# Designing a minibinder against a periplasmic heavy metal sensor

Let's begin with a leucine. It lay on a helix of our target, a periplasmic heavy metal sensor from Rhizobium, offering an oily patch in a site otherwise crowded with charged side chains.

Here is the target: MKSLSEPDVDELTRGGGWGFAKPAELNGYPGPSHVLQMKDRLGLTDDQLLKVQEAFDLMQARASEEGKVFVEIERKLDAAFRSRAITESELRDLVATAEASRSRLRFIHLAAHLEVTQLLDAGQIAAYGKERGYSK

And here is the 82-residue minibinder we started from: NQGPIEGETAEEFQRRRQYHIKLFFVEAGKLREELGVELSTEANMIIWRKIALRANSLSEEELRAFIREAILEYIRRNPEYQ

This is the structural model for those sequences.
């Protein structure tokens, strides 16, 4: 498959963000992965930590399963062009399926940032931005 | 919520937990295609917490059935999915 690199396939299948969460990350909506990584520096309560860990685990599993679906659709699209027999009707269906999967992937990551942000207070969000180098 | 079983390392527990969460989203995906329903992030968390209480005591076949019923019960009880 030529449309996805081996690192792309690896990241998608392990539920990595693949750049989807940038609108949230860069605008003050922390994500679960980095929040867990810096939990002590943010002063998470035990309850916050439990809920953020759960949000991460659910997001990662969901993103991994959808990432595999997306990779498989991209394999089909690559194979259809390699066949040199793709029809417009087939192209329309494959593109629609691929974009539906891509939409779900993007939502999965952004929704996790939205959920995690609701679990943190304003001071913790500010500390996150400082730790990530987004604020001075 | 069920923790590690006797003799299970932390890594083995985390892999088994990840596998159970995977089964949840596999069944949720089937129901999404069958019913056209997309569950919210909050709904997924609520339903998963119910499943996590029973997962260690169920076979895979039983767990899949339990997951499916838990999702359907949630949909039935929440008018936004009607």
């Amino acid at each position: 498959m030529k449309s996805l690199s081996e690192p792309d396939v690896d990241e998608l299948t392990r539920g990595g963000g693949w750049g989807f969460a940038k609108p949230a990350e860069l605008n003050g909506y922390p994500g679960p992965s980095h929040v867990l990584q810096m939990k002590d520096r943010l002063g998470l309560t035990d309850d916050q930590l439990l809920k953020v860990q759960e949000a991460f685990d659910l997001m990662q599993a969901r993103a991994s399963e959808e990432g595999k679906v997306f990779v498989e659709i991209e394999r089909k699209l690559d194979a259809a062009f390699r066949s040199r027999a793709i029809t417009e009707s087939e192209l329309r269906d494959l593109v629609a399926t691929a974009e539906a999967s891509r939409s779900r992937l993007r939502f999965i990551h952004l929704a996790a940032h939205l959920e995690v942000t609701q679990l943190l207070d304003a001071g913790q969000i500010a500390a996150y931005g400082k730790e990530r180098g987004y604020s001075k | 919520n069920q923790g590690p079983i006797e003799g299970e390392t932390a890594e083995e527990f985390q892999r088994r937990r990840q596998y159970h969460i995977k089964l949840f989203f596999v069944e949720a995906g089937k129901l999404r295609e069958e019913l056209g329903v997309e569950l919210s992030t909050e709904a997924n968390m609520i339903i998963w917490r119910k499943i996590a209480l029973r997962a260690n005591s169920l076979s895979e076949e039983e767990l899949r059935a339990f997951i499916r019923e838990a999702i359907l019960e949630y949909i039935r009880r929440n008018p936004e999915y009607q």

That leucine was the target's L58, and around it stood A61, the acidic E54, D57 and E115, and the basic R62. The binder faced them with its first two helices and the loop between. Every structure and outcome here came from a computer model's assessment of the interface, and none was measured. Each design was compared with the parent, meaning the best design up to that point.

## 1. I21M and R49L

Pairing I21M in helix 1 with R49L in helix 2 gave a design that ranked far worse. In the parent, I21 had rested against the target's D57, L58 and A61, while R49 formed a salt bridge with the target's E54. Methionine is longer and more flexible than isoleucine, and leucine has no charge to offer an acid. The model could no longer place the binder reliably, and either substitution could have been responsible.

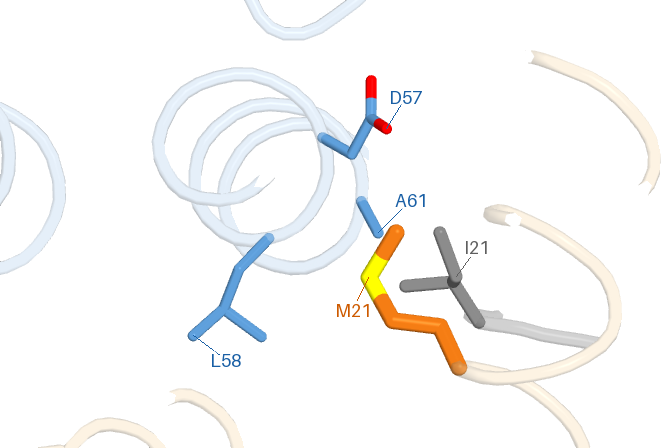
I21M, with the old side chain in gray, the new one in orange, and the target's D57, L58 and A61 in blue. In every panel, a dashed line is a polar contact in that particular model; only those that persist from model to model count as bonds in the text.

## 2. F25L

F25L, in helix 1, ranked far lower than the parent. The phenylalanine had lain across the target's L58, A61 and R62, and with leucine there the binder had no dependable position. Leucine is still hydrophobic, so the likely problem was size and shape: it cannot cover as much surface as a broad, flat ring.

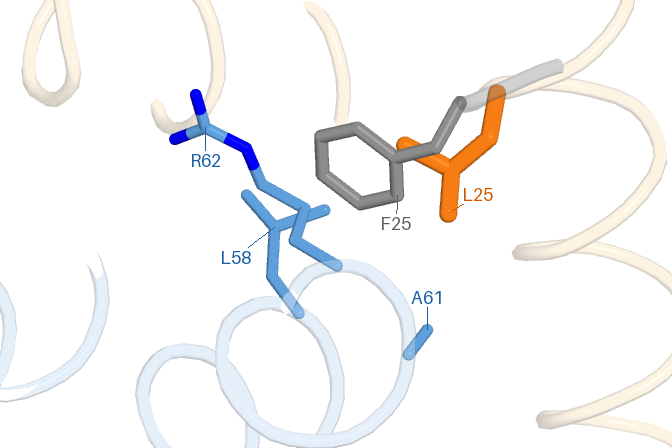
F25L beside the target's L58, A61 and R62.

## 3. I21N

With I21N alone, the design ranked far worse. Isoleucine had supplied a hydrocarbon surface to the target's D57, L58 and A61, whereas asparagine left the docking uncertain. The two are similar in size, but an amide needs hydrogen-bond partners when it leaves water, and the side chains of L58 and A61 offer none. That mismatch probably explained the loss.

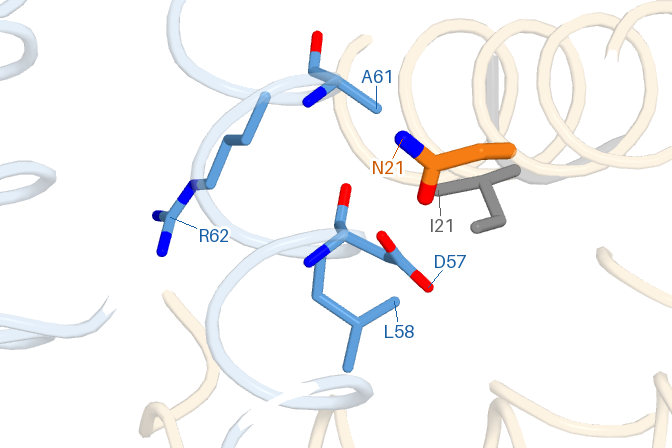
I21N laid onto the parent's pose, with the target's D57, L58, A61 and R62.

## 4. F66Y

F66Y, which added a hydroxyl to a ring in helix 3, ranked better. Neither phenylalanine nor tyrosine made lasting contact with the target, so the contacts did not explain the gain. An effect on the binder's own fold was possible, but that is only a guess. This design became the parent, carrying Y66 forward.

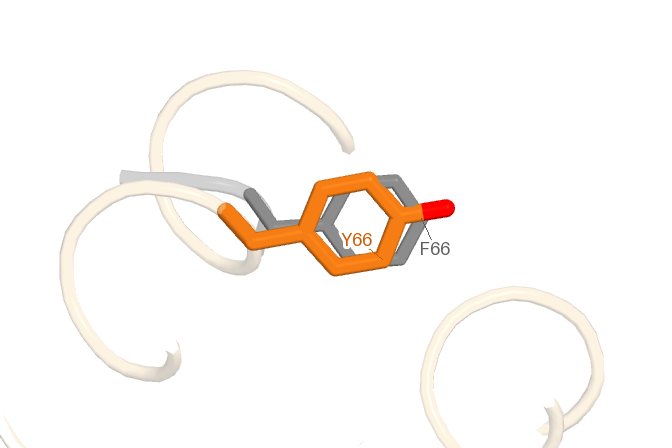
F66Y, with no target residue near enough to be drawn.

## 5. F25L and R49Q

The combination of F25L and R49Q ranked far lower than the new parent. It removed both the ring that had covered the target's L58, A61 and R62 and the charge that had paired with its E54, and no convincing complex emerged. Glutamine can form hydrogen bonds but cannot make a salt bridge. Still, F25L had already done great harm alone, so we learned little about R49Q itself.

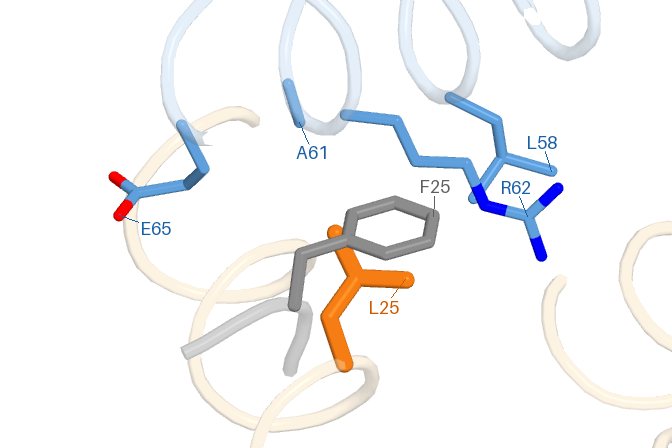
F25L near the target's L58, A61, R62 and E65.

## 6. I21M and R32V

I21M and R32V, both in helix 1, together ranked worse. The methionine still met the target's D57 and L58 but lost A61. Farther along, the binder's R32 had formed a salt bridge with the target's E66 and leaned against its R104 despite their like charges; the short valine held on to neither. Both substitutions gave something up, so the cost could not be assigned to just one.

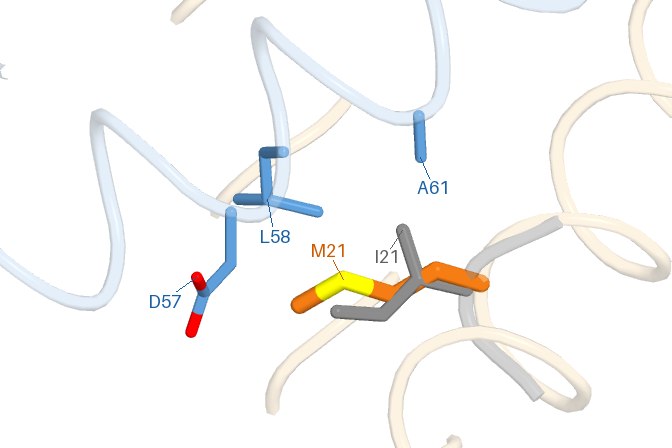
I21M facing the target's D57, L58 and A61.

## 7. R32Y

On its own, R32Y ranked far worse. Tyrosine found no stable partner, and arginine's contacts with the target's E66 and R104 disappeared. The effects also spread: the binder's F25 lost the target's A61, and the binder's E38 lost its salt bridge to the target's R62, although the binder's M45 picked up the target's A55. Apparently, what arginine contributed here outweighed any repulsion from the positive charge nearby.

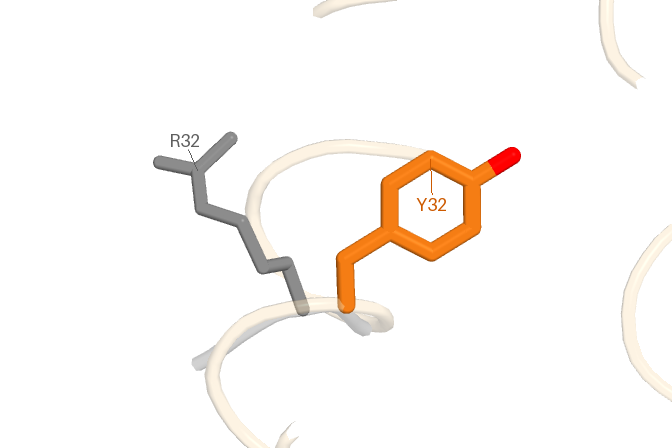
R32Y, with the old binder laid onto the new pose and no target residue close enough to be drawn.

## 8. R17I

The design carrying R17I, earlier in helix 1, ranked far lower. Arginine had made a salt bridge with the target's D57, and after the substitution the model could not settle on how the proteins met. A short, branched hydrocarbon has nothing to offer a carboxylate, so the lost charge pair was the likeliest cause.

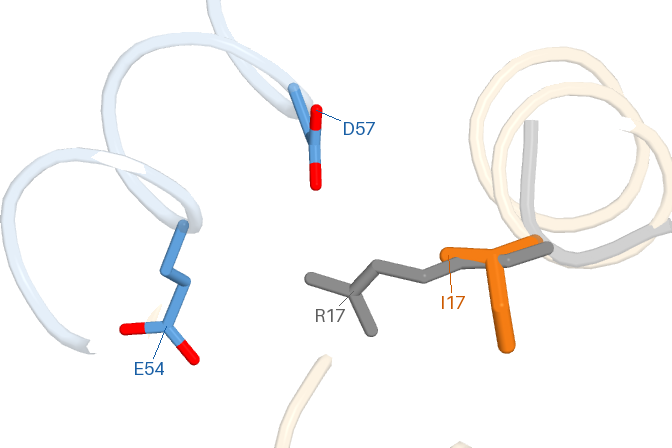
R17I laid onto the parent's pose, near the target's E54 and D57.

## 9. W48V

In helix 2, W48V ranked far worse than the parent. Tryptophan had pressed against the target's L58, the leucine we began with, and with valine the binder's placement became unreliable. Shrinking the largest aromatic side chain so sharply presumably left a gap beside L58. As at binder position 25, being hydrophobic did not seem to be enough.

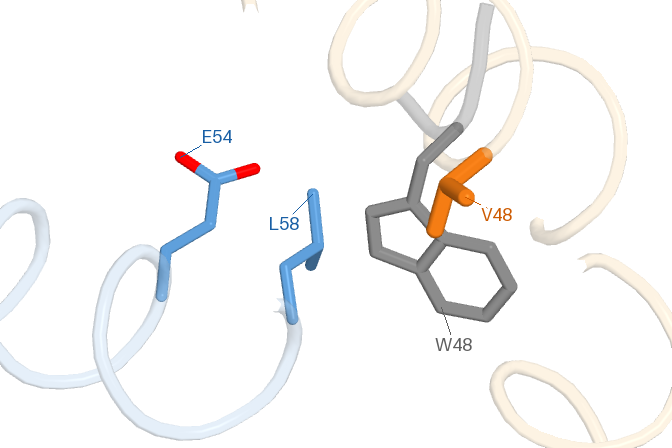
W48V next to the target's E54 and L58.

## 10. R17M

Back in helix 1, R17M ranked far lower. Methionine has much of arginine's length and flexibility, yet it could not replace the salt bridge with the target's D57, and no trustworthy arrangement was predicted. Two uncharged side chains of different shapes had now fared alike, strengthening the inference that this position needed a positive charge.

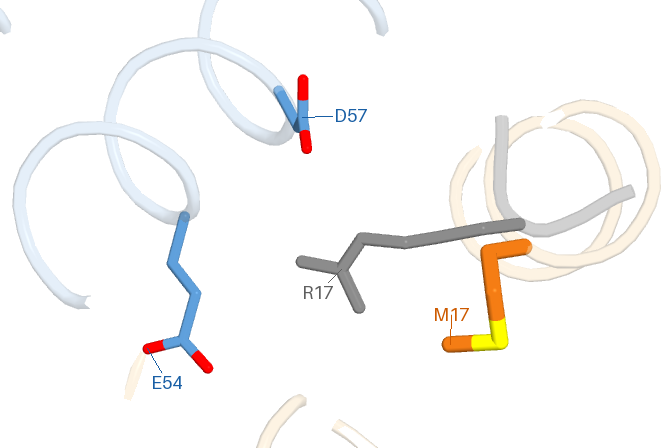
R17M alongside the target's E54 and D57.

## 11. I21L and M45R

When I21L in helix 1 came with M45R in helix 2, the design ranked higher. Leucine kept isoleucine's contacts with the target's D57, L58 and A61. Methionine had only grazed the target's E54, L58 and E115, whereas arginine settled against E54 and L58 and formed a salt bridge with E115. Meanwhile, the target's E65 traded contact with the binder's K22 for contact with the binder's F25.

Arginine plausibly suited this spot because its carbon chain could lie along a leucine while its charged tip reached an acid. Neither substitution was tried alone, however, so the credit belonged to the pair, and both passed into the parent.

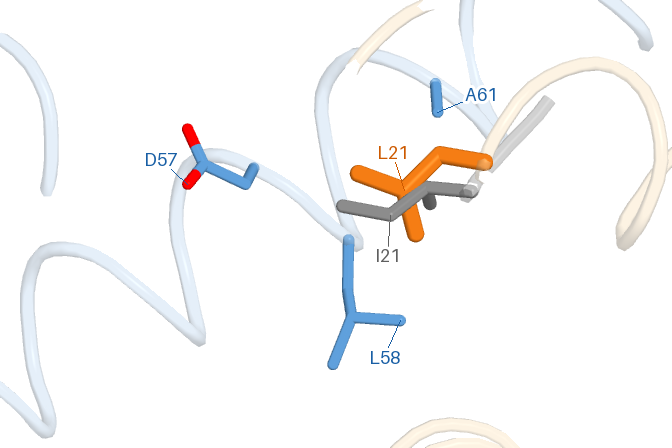
I21L against the target's D57, L58 and A61.

## 12. R17K

R17K ranked better than that parent. Lysine preserved the salt bridge with the target's D57 and also nestled against that residue. This fitted what we saw with isoleucine and methionine: the charge seemed to be the requirement, and lysine perhaps delivered it with a closer fit. K17 was kept.

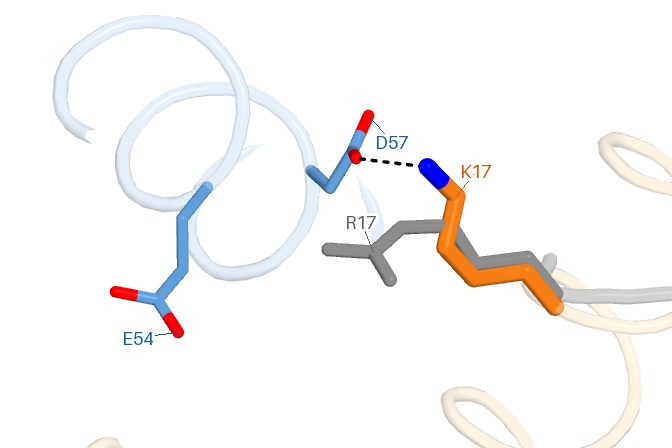
R17K with the target's E54 and D57.

## 13. Q18Y

One position along, Q18Y ranked about the same. Glutamine had only brushed the target's Q60, while tyrosine lay against the target's A61 and formed a hydrogen bond with its S64. You might have expected those additions to help, and the contacts did not reveal why they didn't. The parent retained Q18.

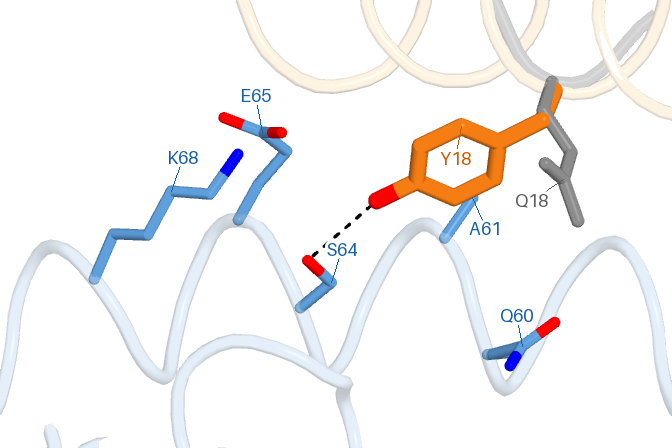
Q18Y among the target's Q60, A61, S64, E65 and K68.

## 14. E38S

E38S, in the loop between helices 1 and 2, left the ranking essentially unchanged. Glutamate had formed a salt bridge with the target's R62 and rested on its R104; serine made only glancing contact with R62. Perhaps this charge pair earned little more than it cost to draw the charges out of water. Salt bridges evidently differed in their predicted value, and the parent stayed as it was.

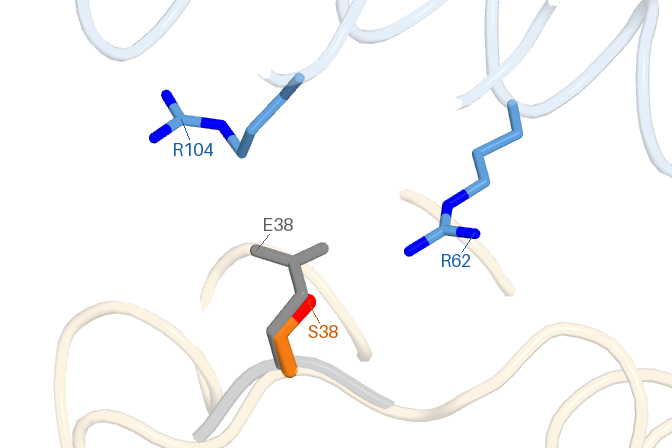
E38S near the target's R62 and R104.

## 15. G29I

With G29I in helix 1, the design ranked higher. Glycine had made no persistent contact, but isoleucine reached the target's E65 and V69. Sitting one helical turn beyond the binder's F25, it extended the hydrophobic stripe running through positions 21 and 25. The binder's E38 also gained a salt bridge with the target's R104. Filling unused space probably helped, and replacing a flexible glycine may have steadied the helix too. I29 joined the parent.

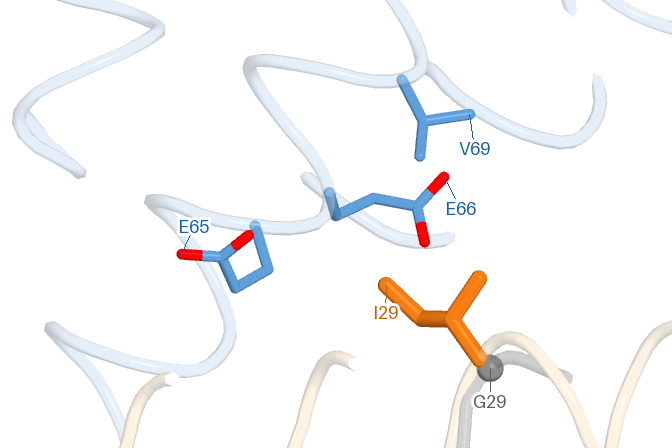
G29I opposite the target's E65, E66 and V69.

## 16. Q14H

Near the beginning of helix 1, Q14H ranked roughly level with the parent. Glutamine had skimmed the target's Q53 and D57, and histidine skimmed D57 alone. Exchanging polar side chains at the rim of the interface seemed to matter little, and the substitution was not kept.

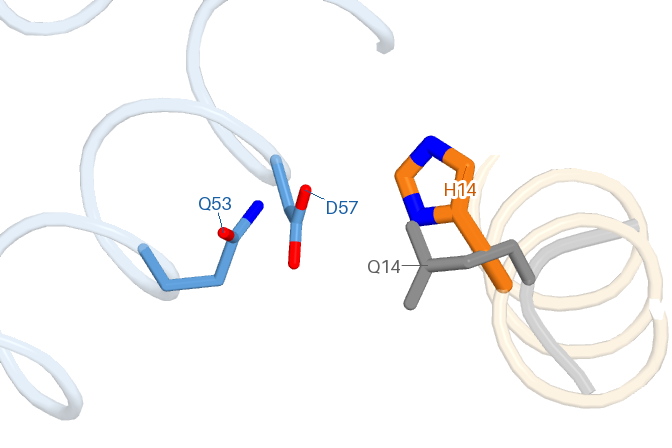
Q14H beside the target's Q53 and D57.

## 17. L21H and L39D

Together, L21H in helix 1 and L39D in the loop ranked far worse. L21 had fitted against the target's D57, L58 and A61, and the backbone of L39 had hydrogen-bonded to the target's R62. With both replaced, the model found no secure placement. Histidine may have been too polar, as asparagine seemed to be at that position. Aspartate could in principle keep a backbone bond, but might have disturbed the loop. Their effects could not be separated, and neither was retained.

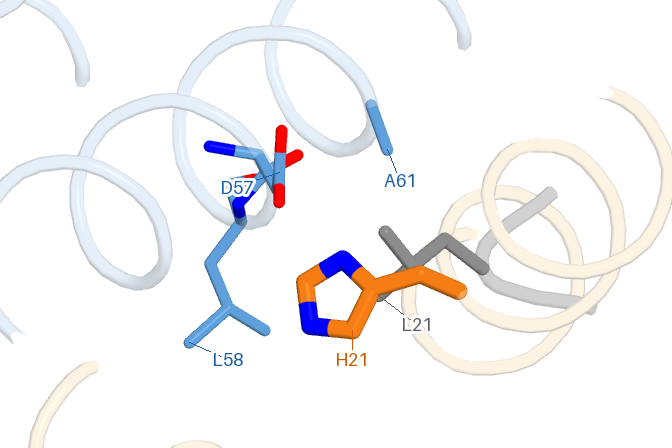
L21H laid onto the parent's pose, with the target's D57, L58 and A61.

## What this target wants from a binder

The best overall was design 15, which carried R17K, I21L, G29I, M45R and F66Y. It ranked far better than the starting design, and its interface was predicted with confidence.

Here is its sequence: NQGPIEGETAEEFQRRKQYHLKLFFVEAIKLREELGVELSTEANRIIWRKIALRANSLSEEELRAYIREAILEYIRRNPEYQ

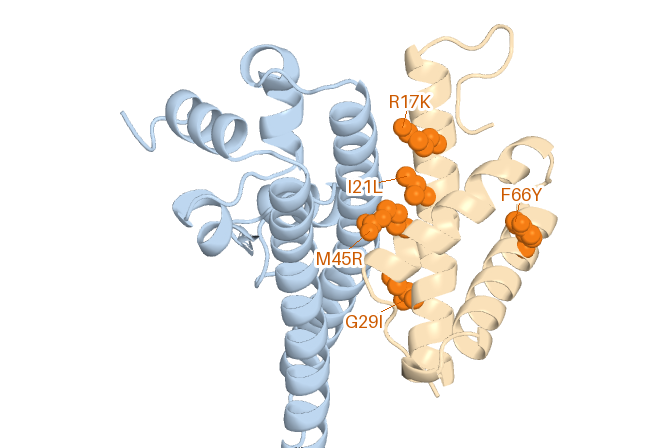
The whole final complex, with the target in pale blue, the binder in pale orange, and side chains that differ from the start as orange spheres.

So what should you take away? The predictions favored a well-fitted hydrophobic cover over the target's L58 and A61, built from leucine or isoleucine at binder position 21 and large aromatic rings at 25 and 48. Isoleucine at binder position 29 extended that cover to the target's V69.

Around it, they favored positive charges facing the target's acids: binder K17 for D57, binder R32 for E66, binder R45 for E115 and binder R49 for E54. The evidence was firmest for 17 and 32, since 45 and 49 changed only alongside other positions. Tyrosine was preferred at binder position 66 for reasons the interface did not reveal, while 14, 18 and 38 each tolerated the one alternative tried.

For better predicted binding, avoid shrinking the aromatic rings, putting a polar side chain at binder position 21, or removing the positive charge at 17 or 32.